Biochemist: This site mixes exposed nonpolar side chains with acidic and basic ones, so a binder has to cover greasy patches without stranding charges. What are the molecules?

Structural biologist: The target is a bacterial polymer-forming cytoskeletal protein, and the binder is an antibody Fv, numbered sequentially along each chain. All structures and outcomes here are computed predictions, not measurements.

Biochemist: The target sequence is: MSDTPRRRHADRISGSPTFIGDGTTLNGNLDCQGDLVVGGKVVGDCSVCGVVTLSEGGRWEGKLEANNAILAGEVEGTVLIREKLEIRKTARIKGTVQARVIAVAEGAVIDGEMAVTSGAPVVEYQEKRRS

The starting design is: VH: EVKLHQSGAELVNPGASVKISCKAPGYIFKNLTIEWVKQRPGHGLEWIGEINAGTGKTNYNEKFKDKATFTADTSSNTAYMQLSSLTSDDSAVYYCAKFPLDYWGQGTTVTVSS VL: DIELTQSPSSMYASLGERVTITCKASQDIKKVLNWFQQKPGKSPKTLIYHAKILMDGVPSRFSGSGSGQDYSLIISSLEFEDMGIYYCLQGLKFPYTFGGGTKLELK

The predicted pose of the binder on its target:
């Protein structure tokens, strides 16, 4: 039982993320103080303090609020990122995406609005790593 | 349905300062960005700014940068807005809300005596 | 700053009528628009965010539409409890800005 993760200095230094693995479906609201990695499916509204990573094969349906995010899977809904959003080449997004800065890899498919609140254009790039 | 709870009404003298609190029981406080809004009859609604409770980062409406100061105390799970150098133009109802302005506090009336 | 112009500023309508309130932005706001209701003496209650997404607990007679600069709030069949002032808000670009409001009164 890990009732005290992230409360100790050593736990914060390690940066232990919450993981929702492939084959898992979560229906409901999720609040996460640290980093979150989603390889499975989430249906609901979620917020996080740290970085959300939606892995290739992961799926999110609903509202995602975070400070920063990396999206490589599928999203249907609303993505509200307070700072930086990276959309990787495997990502498939249907809905509205908002962040201060958005970087989009070649190959990503976005069906909906992208709102860059910094006023800068979307940064397009080519992924050169197998990630 | 989780609500934001604000401190009570304030009657203050010109030139003084006031500090309004905003609590969000039922949320993980560090996951919130708290928005602050001013409402006066005849002047509509004005966004004052925001504070990210997890990072402490603030964004202020330029109009209010010398009037309002935001803080967030993670030990008490409370956000604060301090208004300084009060004048009659600062008499208003002040709201906190959570990003993206989807849930609102009940409001705090500030009256600056003349 | 992004200016939001609401129309009408006030209106009368009968129970059961369809009511449409509009909000025009001075530039494309990418559907980052909320609608909220404020009853006399009460705090705002958000009805819709991102132009068309209903908040939990909001009756289905409320809907939102629009894109770019032009947005609408629709009440399909007006009920007595829908009296109040309706506001739009853009959350795309700082400073966030509000429409001037639409006062909705029953005939």
């Amino acid at each position: 039982m890990s009732d005290t993760p992230r409360r100790r200095h050593a736990d914060r230094i390690s940066g232990s993320p919450t993981f929702i693995g492939d084959g898992t479906t979560l229906n409901g609201n999720l609040d996460c103080q640290g980093d979150l990695v989603v390889g499975g499916k989430v249906v609901g509204d979620c917020s996080v303090c740290g970085v959300v990573t939606l892995s290739e094969g992961g799926r999110w349906e609903g509202k995602l609020e975070a400070n920063n995010a990396i999206l490589a899977g599928e999203v249907e809904g609303t993505v509200l990122i307070r700072e930086k959003l990276e959309i990787r080449k495997t990502a498939r997004i249907k809905g509205t995406v908002q962040a201060r800065v958005i970087a989009v890899a070649e190959g990503a498919v976005i069906d909906g609005e992208m709102a860059v609140t910094s006023g800068a254009p979307v940064v397009e790039y080519q992924e050169k790593r197998r990630s | 349905e989780v609500k934001l709870h604000q401190s009570g009404a304030e009657l203050v003298n010109p030139g003084a300062s006031v500090k309004i609190s905003c609590k969000a029981p039922g949320y993980i406080f560090k996951n919130l960005t708290i928005e602050w809004v001013k409402q006066r009859p005849g002047h509509g609604l004005e966004w004052i700014g925001e504070i990210n409770a997890g990072t402490g980062k603030t964004n202020y409406n330029e109009k209010f940068k010398d009037k309002a100061t935001f803080t967030a105390d993670t030990s008490s799970n409370t956000a604060y807005m301090q208004l300084s150098s009060l004048t009659s133009d600062d008499s208003a109802v002040y709201y906190c809300a959570k990003f993206p302005l989807d849930y609102w506090g009940q409001g705090t009336t500030v009256t600056v005596s003349s | 700053d992004i200016e939001l112009t609401q129309s009408p500023s006030s209106m009368y309508a009968s129970l059961g009528e369809r009511v449409t309130i509009t909000c025009k932005a001075s530039q494309d706001i990418k559907k980052v628009l909320n609608w909220f209701q404020q009853k006399p003496g009460k705090s705002p209650k958000t009805l819709i965010y991102h132009a068309k997404i209903l908040m939990d607990g909001v009756p289905s007679r409320f809907s939102g539409s629009g894109s770019g600069q032009d947005y609408s709030l629709i009440i399909s069949s007006l009920e007595f409890e829908d009296m109040g002032i309706y506001y739009c808000l853009q959350g795309l670009k700082f400073p966030y800005t509000f429409g001037g409001g639409t006062k909705l009164e029953l005939k």

What happens with VL K30→M/G91→A?

Structural biologist: Predicted affinity decreases sharply, and no reliable pose emerges. Originally VL K30 grazes the target's E113, M114 and A115, while VL G91 brushes its Q98. Either the lost charge or the added methyl could be responsible.

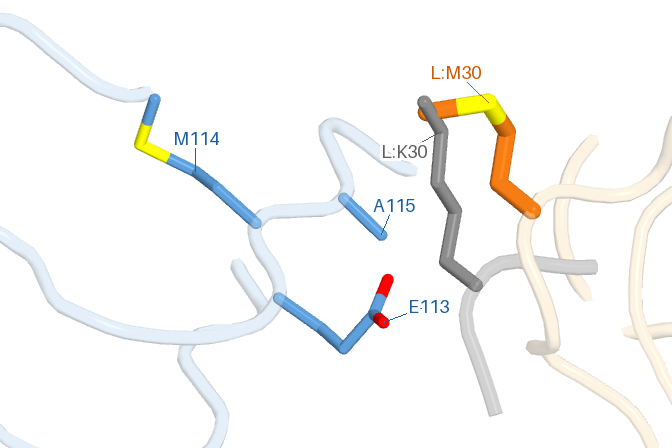
VL K30→M near target E113, M114 and A115, with the old side chain gray, the new one orange and target residues blue. Throughout, dashed lines are the polar contacts of just the one model drawn; the discussion ignores those that don't recur across predictions.

Biochemist: And VL G91→D alone?

Structural biologist: Again there is a large decrease in predicted affinity, with no dependable pose. This CDR-L3 position may have little room for a side chain, which would also fit the alanine variant.

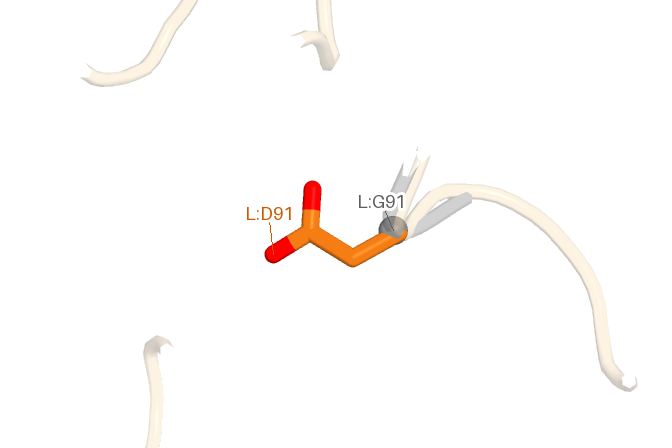
VL G91→D laid onto the earlier pose, with no target residue close enough to draw.

Biochemist: What about VH K30→Y/N52→K?

Structural biologist: Predicted affinity decreases steeply. VH K30 starts against the target's C49, and VH N52 hydrogen-bonds to its N67. A long cation may be a poor substitute for that small amide, but the new pose is too uncertain to tell.

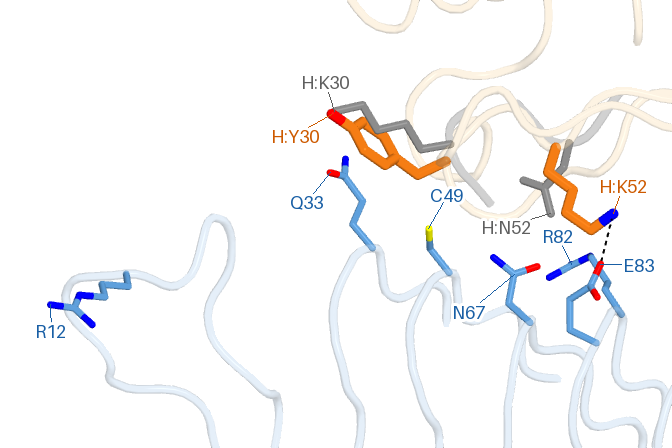
VH K30→Y/N52→K with target Q33, C49, N67, R82 and E83.

Biochemist: How does VH K30→I/N31→M fare?

Structural biologist: It greatly decreases predicted affinity, leaving the pose unresolved. VH N31, in CDR-H1, normally rests on the target's V48 and C49, hydrogen-bonds to the C49 backbone and uses its own backbone to bond with R82. Methionine cannot replace the amide's hydrogen bonding, though isoleucine may share the blame.

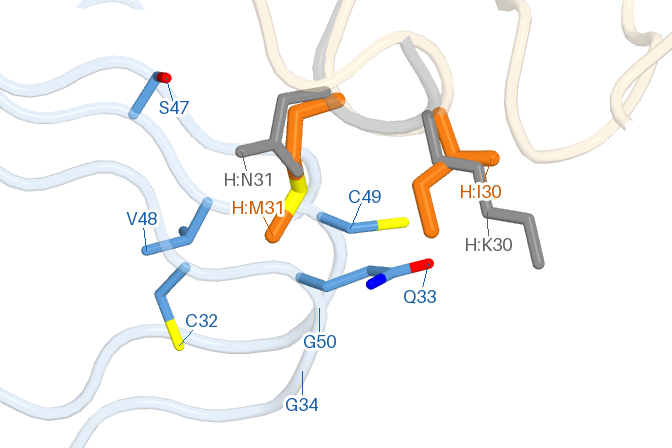
VH K30→I/N31→M laid onto the earlier pose, near target Q33, V48 and C49.

Biochemist: What does VL I53→Y do?

Structural biologist: Predicted affinity is essentially unchanged. In CDR-L2, isoleucine only skims the target's T78, whereas tyrosine lies against it, and VL K30 settles onto target E113. The extra packing apparently buys little, so the starting sequence remains the working design.

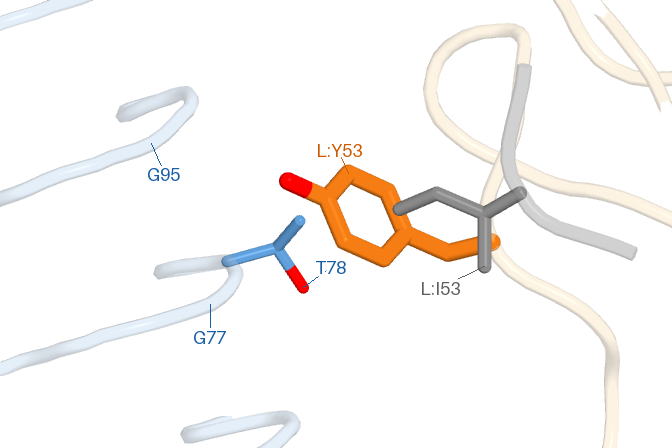
VL I53→Y beside target G77, T78 and G95.

Biochemist: And VL V32→H/H50→N?

Structural biologist: Predicted affinity decreases markedly, without a credible pose. VL H50 ordinarily covers the target's L80 and T96, and VL V32 lightly touches its Q98 and A115. Asparagine may cover less, or the new histidine may crowd its neighbours.

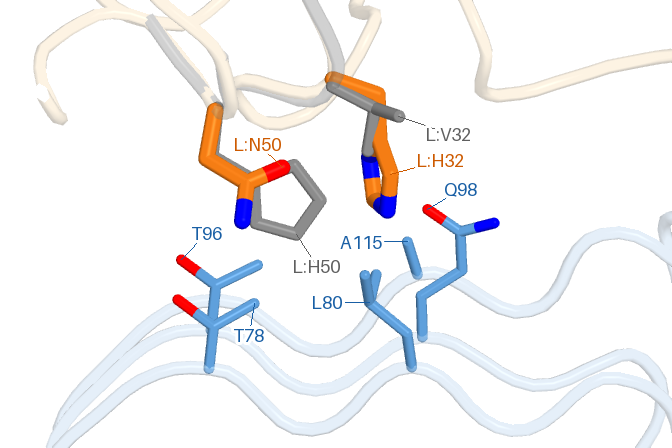
VL V32→H/H50→N laid onto the earlier pose, near target L80, T96, Q98 and A115.

Biochemist: What comes of VH N31→D/N59→Q?

Structural biologist: A large decrease in predicted affinity, and an uncertain pose. Aspartate keeps asparagine's shape but adds charge and loses the side-chain donor, which could matter beside the target's backbone. VH N59 only grazes target R100, but its replacement cannot be ruled out.

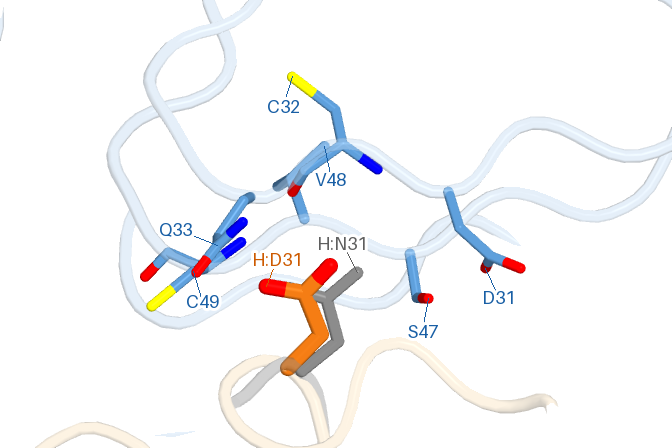
VH N31→D laid onto the earlier pose, near target D31, V48 and C49.

Biochemist: How about VH N31→Q/VL F94→Y?

Structural biologist: Predicted affinity decreases heavily, and the pose is again unreliable. Glutamine may overreach the target's C49 backbone, while tyrosine adds a hydroxyl to the CDR-L3 ring lying on target R100. Both are conservative replacements, and their effects cannot be separated.

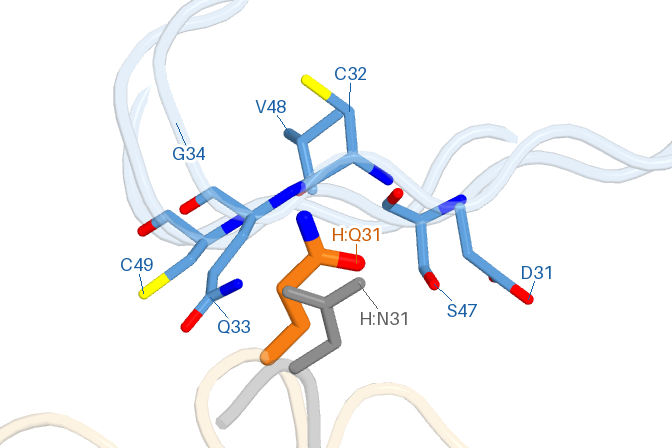
VH N31→Q laid onto the earlier pose, near target Q33, V48 and C49.

Biochemist: What about VH P100→D?

Structural biologist: This single replacement strongly decreases predicted affinity and yields no trustworthy pose. The CDR-H3 proline sits on the target's L80. Aspartate would put a charge against that nonpolar surface, and probably loosen the loop.

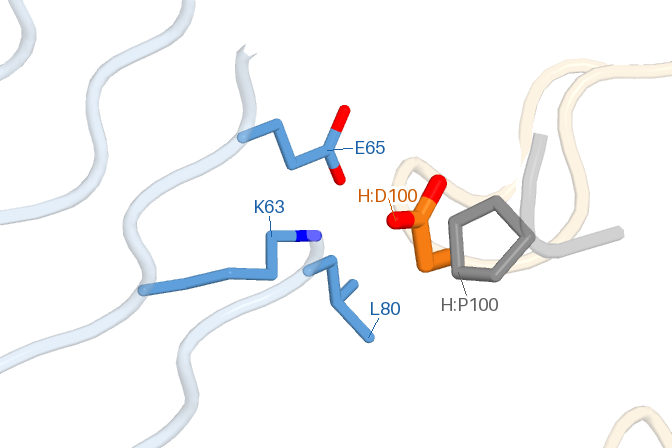
VH P100→D laid onto the earlier pose, near target K63, E65 and L80.

Biochemist: And VH F99→L/VL F94→E?

Structural biologist: Predicted affinity decreases by a wide margin, with no settled pose. The two rings originally lie on the target's L80 and R100, respectively. Glutamate could in principle pair with arginine, but broad aromatic contact may matter more at one or both sites.

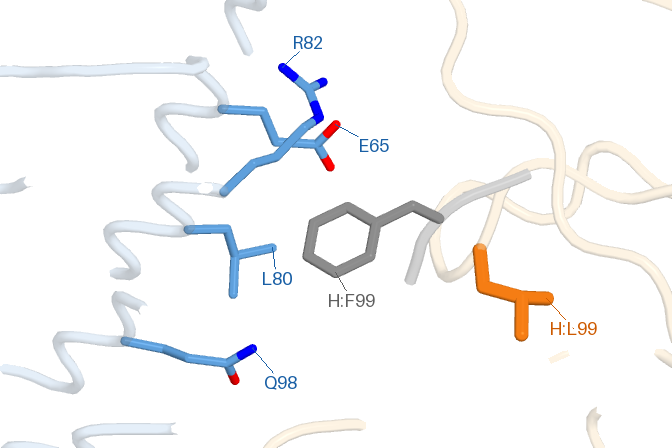
VH F99→L laid onto the earlier pose, near target E65, L80, R82 and Q98.

Biochemist: What follows from VH N52→S/VL F94→L?

Structural biologist: Predicted affinity decreases, plainly though less severely. Serine may not reach the target's N67, and leucine offers its R100 no flat ring. With the pose in doubt, both remain guesses.

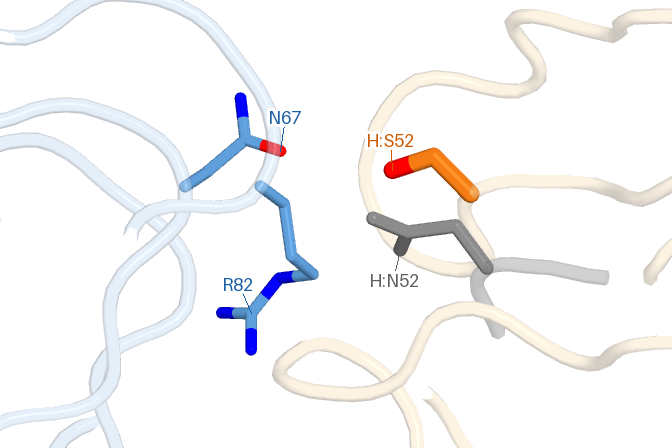
VH N52→S near target N67 and R82.

Biochemist: How does VH N31→S/VL K30→R turn out?

Structural biologist: The decrease in predicted affinity is large, and the pose indeterminate. Arginine preserves the charge near the target's E113, while serine may be too short for asparagine's contacts with target V48 and C49. Every VH N31 replacement so far has a companion, so the case for asparagine is only suggestive.

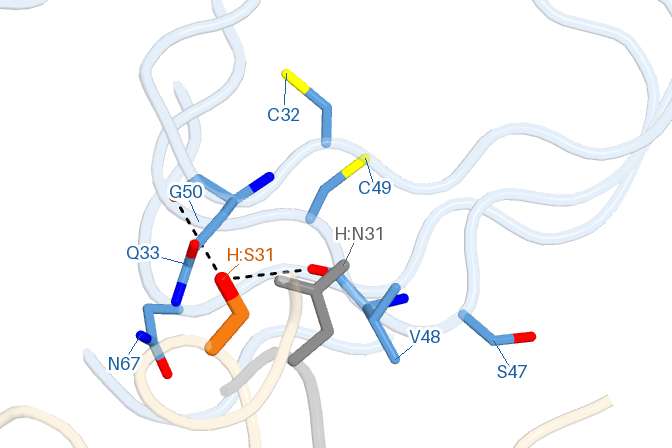
VH N31→S near target V48, C49 and N67.

Biochemist: What about VH T33→I/VL I53→R?

Structural biologist: Predicted affinity increases, and this becomes the working design. Threonine hardly meets the target's R82, but isoleucine packs against it, plausibly along its aliphatic stem. VL R53 turns a glancing contact with target T78 into a hydrogen bond. Either could drive the gain.

The surroundings shift too. VH Y27 meets target V48, VH I28 meets C32, and VH N31 trades the C49 backbone for that of V48. The bond from VH N52 to target N67 and the salt bridge from VH K57 to target E83 disappear.

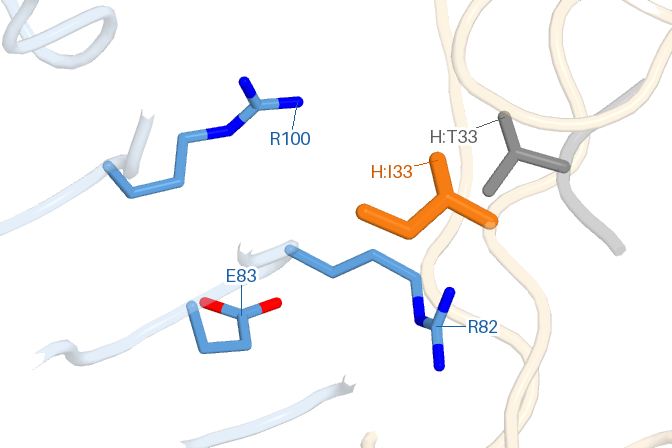
VH T33→I with target R82, E83 and R100.

Biochemist: And VH P100→K on that background?

Structural biologist: Predicted affinity decreases drastically, leaving no convincing pose. Proline now only brushes the target's E65 and L80, yet lysine cannot stand in, despite the nearby acid. Since both charges fare poorly, the loop probably needs proline's rigidity or its compact, nonpolar shape.

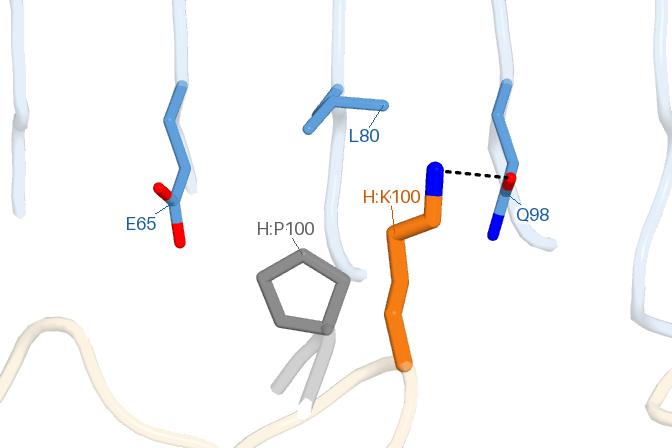
VH P100→K near target E65, L80 and Q98.

Biochemist: What does VH I28→T do?

Structural biologist: It increases predicted affinity and joins the working design. Isoleucine lies on the target's C32 and Q33, whereas threonine sits on V48, which VH Y27 leaves. VH N31 gains packing on target N67, VH K98 on S47, and VH D102 forms a salt bridge with K63. The smaller side chain may let the heavy chain seat better.

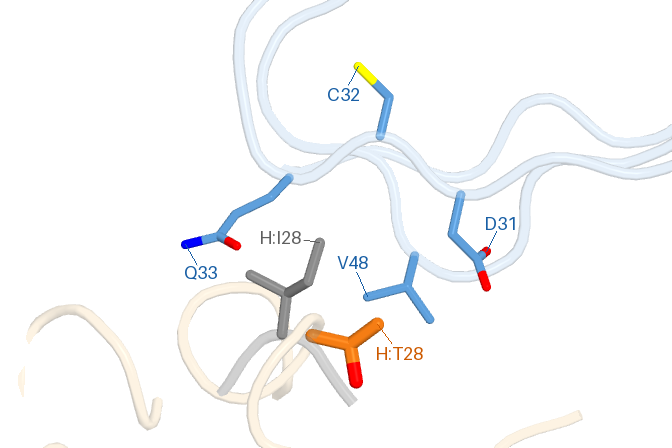
VH I28→T among target D31, C32, Q33 and V48.

Biochemist: And VH G26→P/VL Y96→N?

Structural biologist: Predicted affinity increases, and both replacements are kept. VH position 26 makes no persistent target contact before or after, and VL N96 gives up tyrosine's packing on target T117. VL R53 gains contact with target G77. Proline might stiffen CDR-H1, but the contacts do not really explain the improvement.

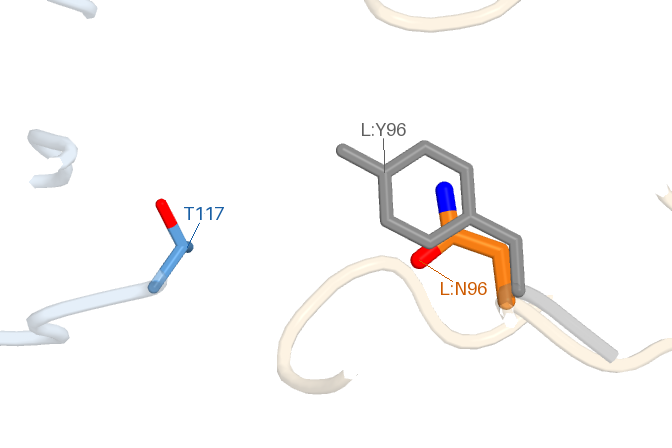
VL Y96→N near target T117.

Biochemist: Which design comes out best?

Structural biologist: That one, carrying VH G26→P/I28→T/T33→I and VL I53→R/Y96→N. Its predicted affinity is far above the start's, and its interface is modelled with confidence.

Its sequence is: VH: EVKLHQSGAELVNPGASVKISCKAPPYTFKNLIIEWVKQRPGHGLEWIGEINAGTGKTNYNEKFKDKATFTADTSSNTAYMQLSSLTSDDSAVYYCAKFPLDYWGQGTTVTVSS VL: DIELTQSPSSMYASLGERVTITCKASQDIKKVLNWFQQKPGKSPKTLIYHAKRLMDGVPSRFSGSGSGQDYSLIISSLEFEDMGIYYCLQGLKFPNTFGGGTKLELK

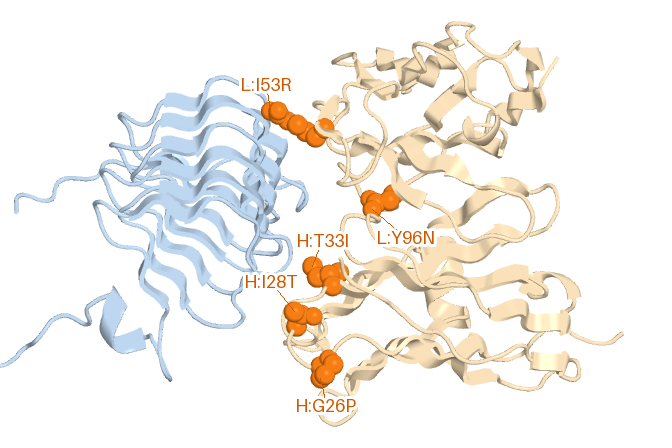
The final complex, with the target pale blue, the binder pale orange and side chains that differ from the start as orange spheres.

Biochemist: So what does this target want from a binder?

Structural biologist: The predictions favor nonpolar cover for the target's L80 and R82, from VH F99, P100 and I33, and an aromatic VL F94 against its R100. Target V48 takes the small VH T28 alongside VH L32, and target A115 takes VL L92 and K30.

Polar partners surround that core. VH N31 hydrogen-bonds to the target's N67 and Q33 backbone, VH N52 to E83, VL H50 to Q98, and VL R53 to the G77 backbone. VH K98 and D102 pair with target E65 and K63.

The predictions most clearly disfavor either charge at VH P100 and aspartate at VL G91. Paired replacements also counsel against disturbing VH N31 or VL F94, while extra bulk alone at VL position 53 brings no expected gain.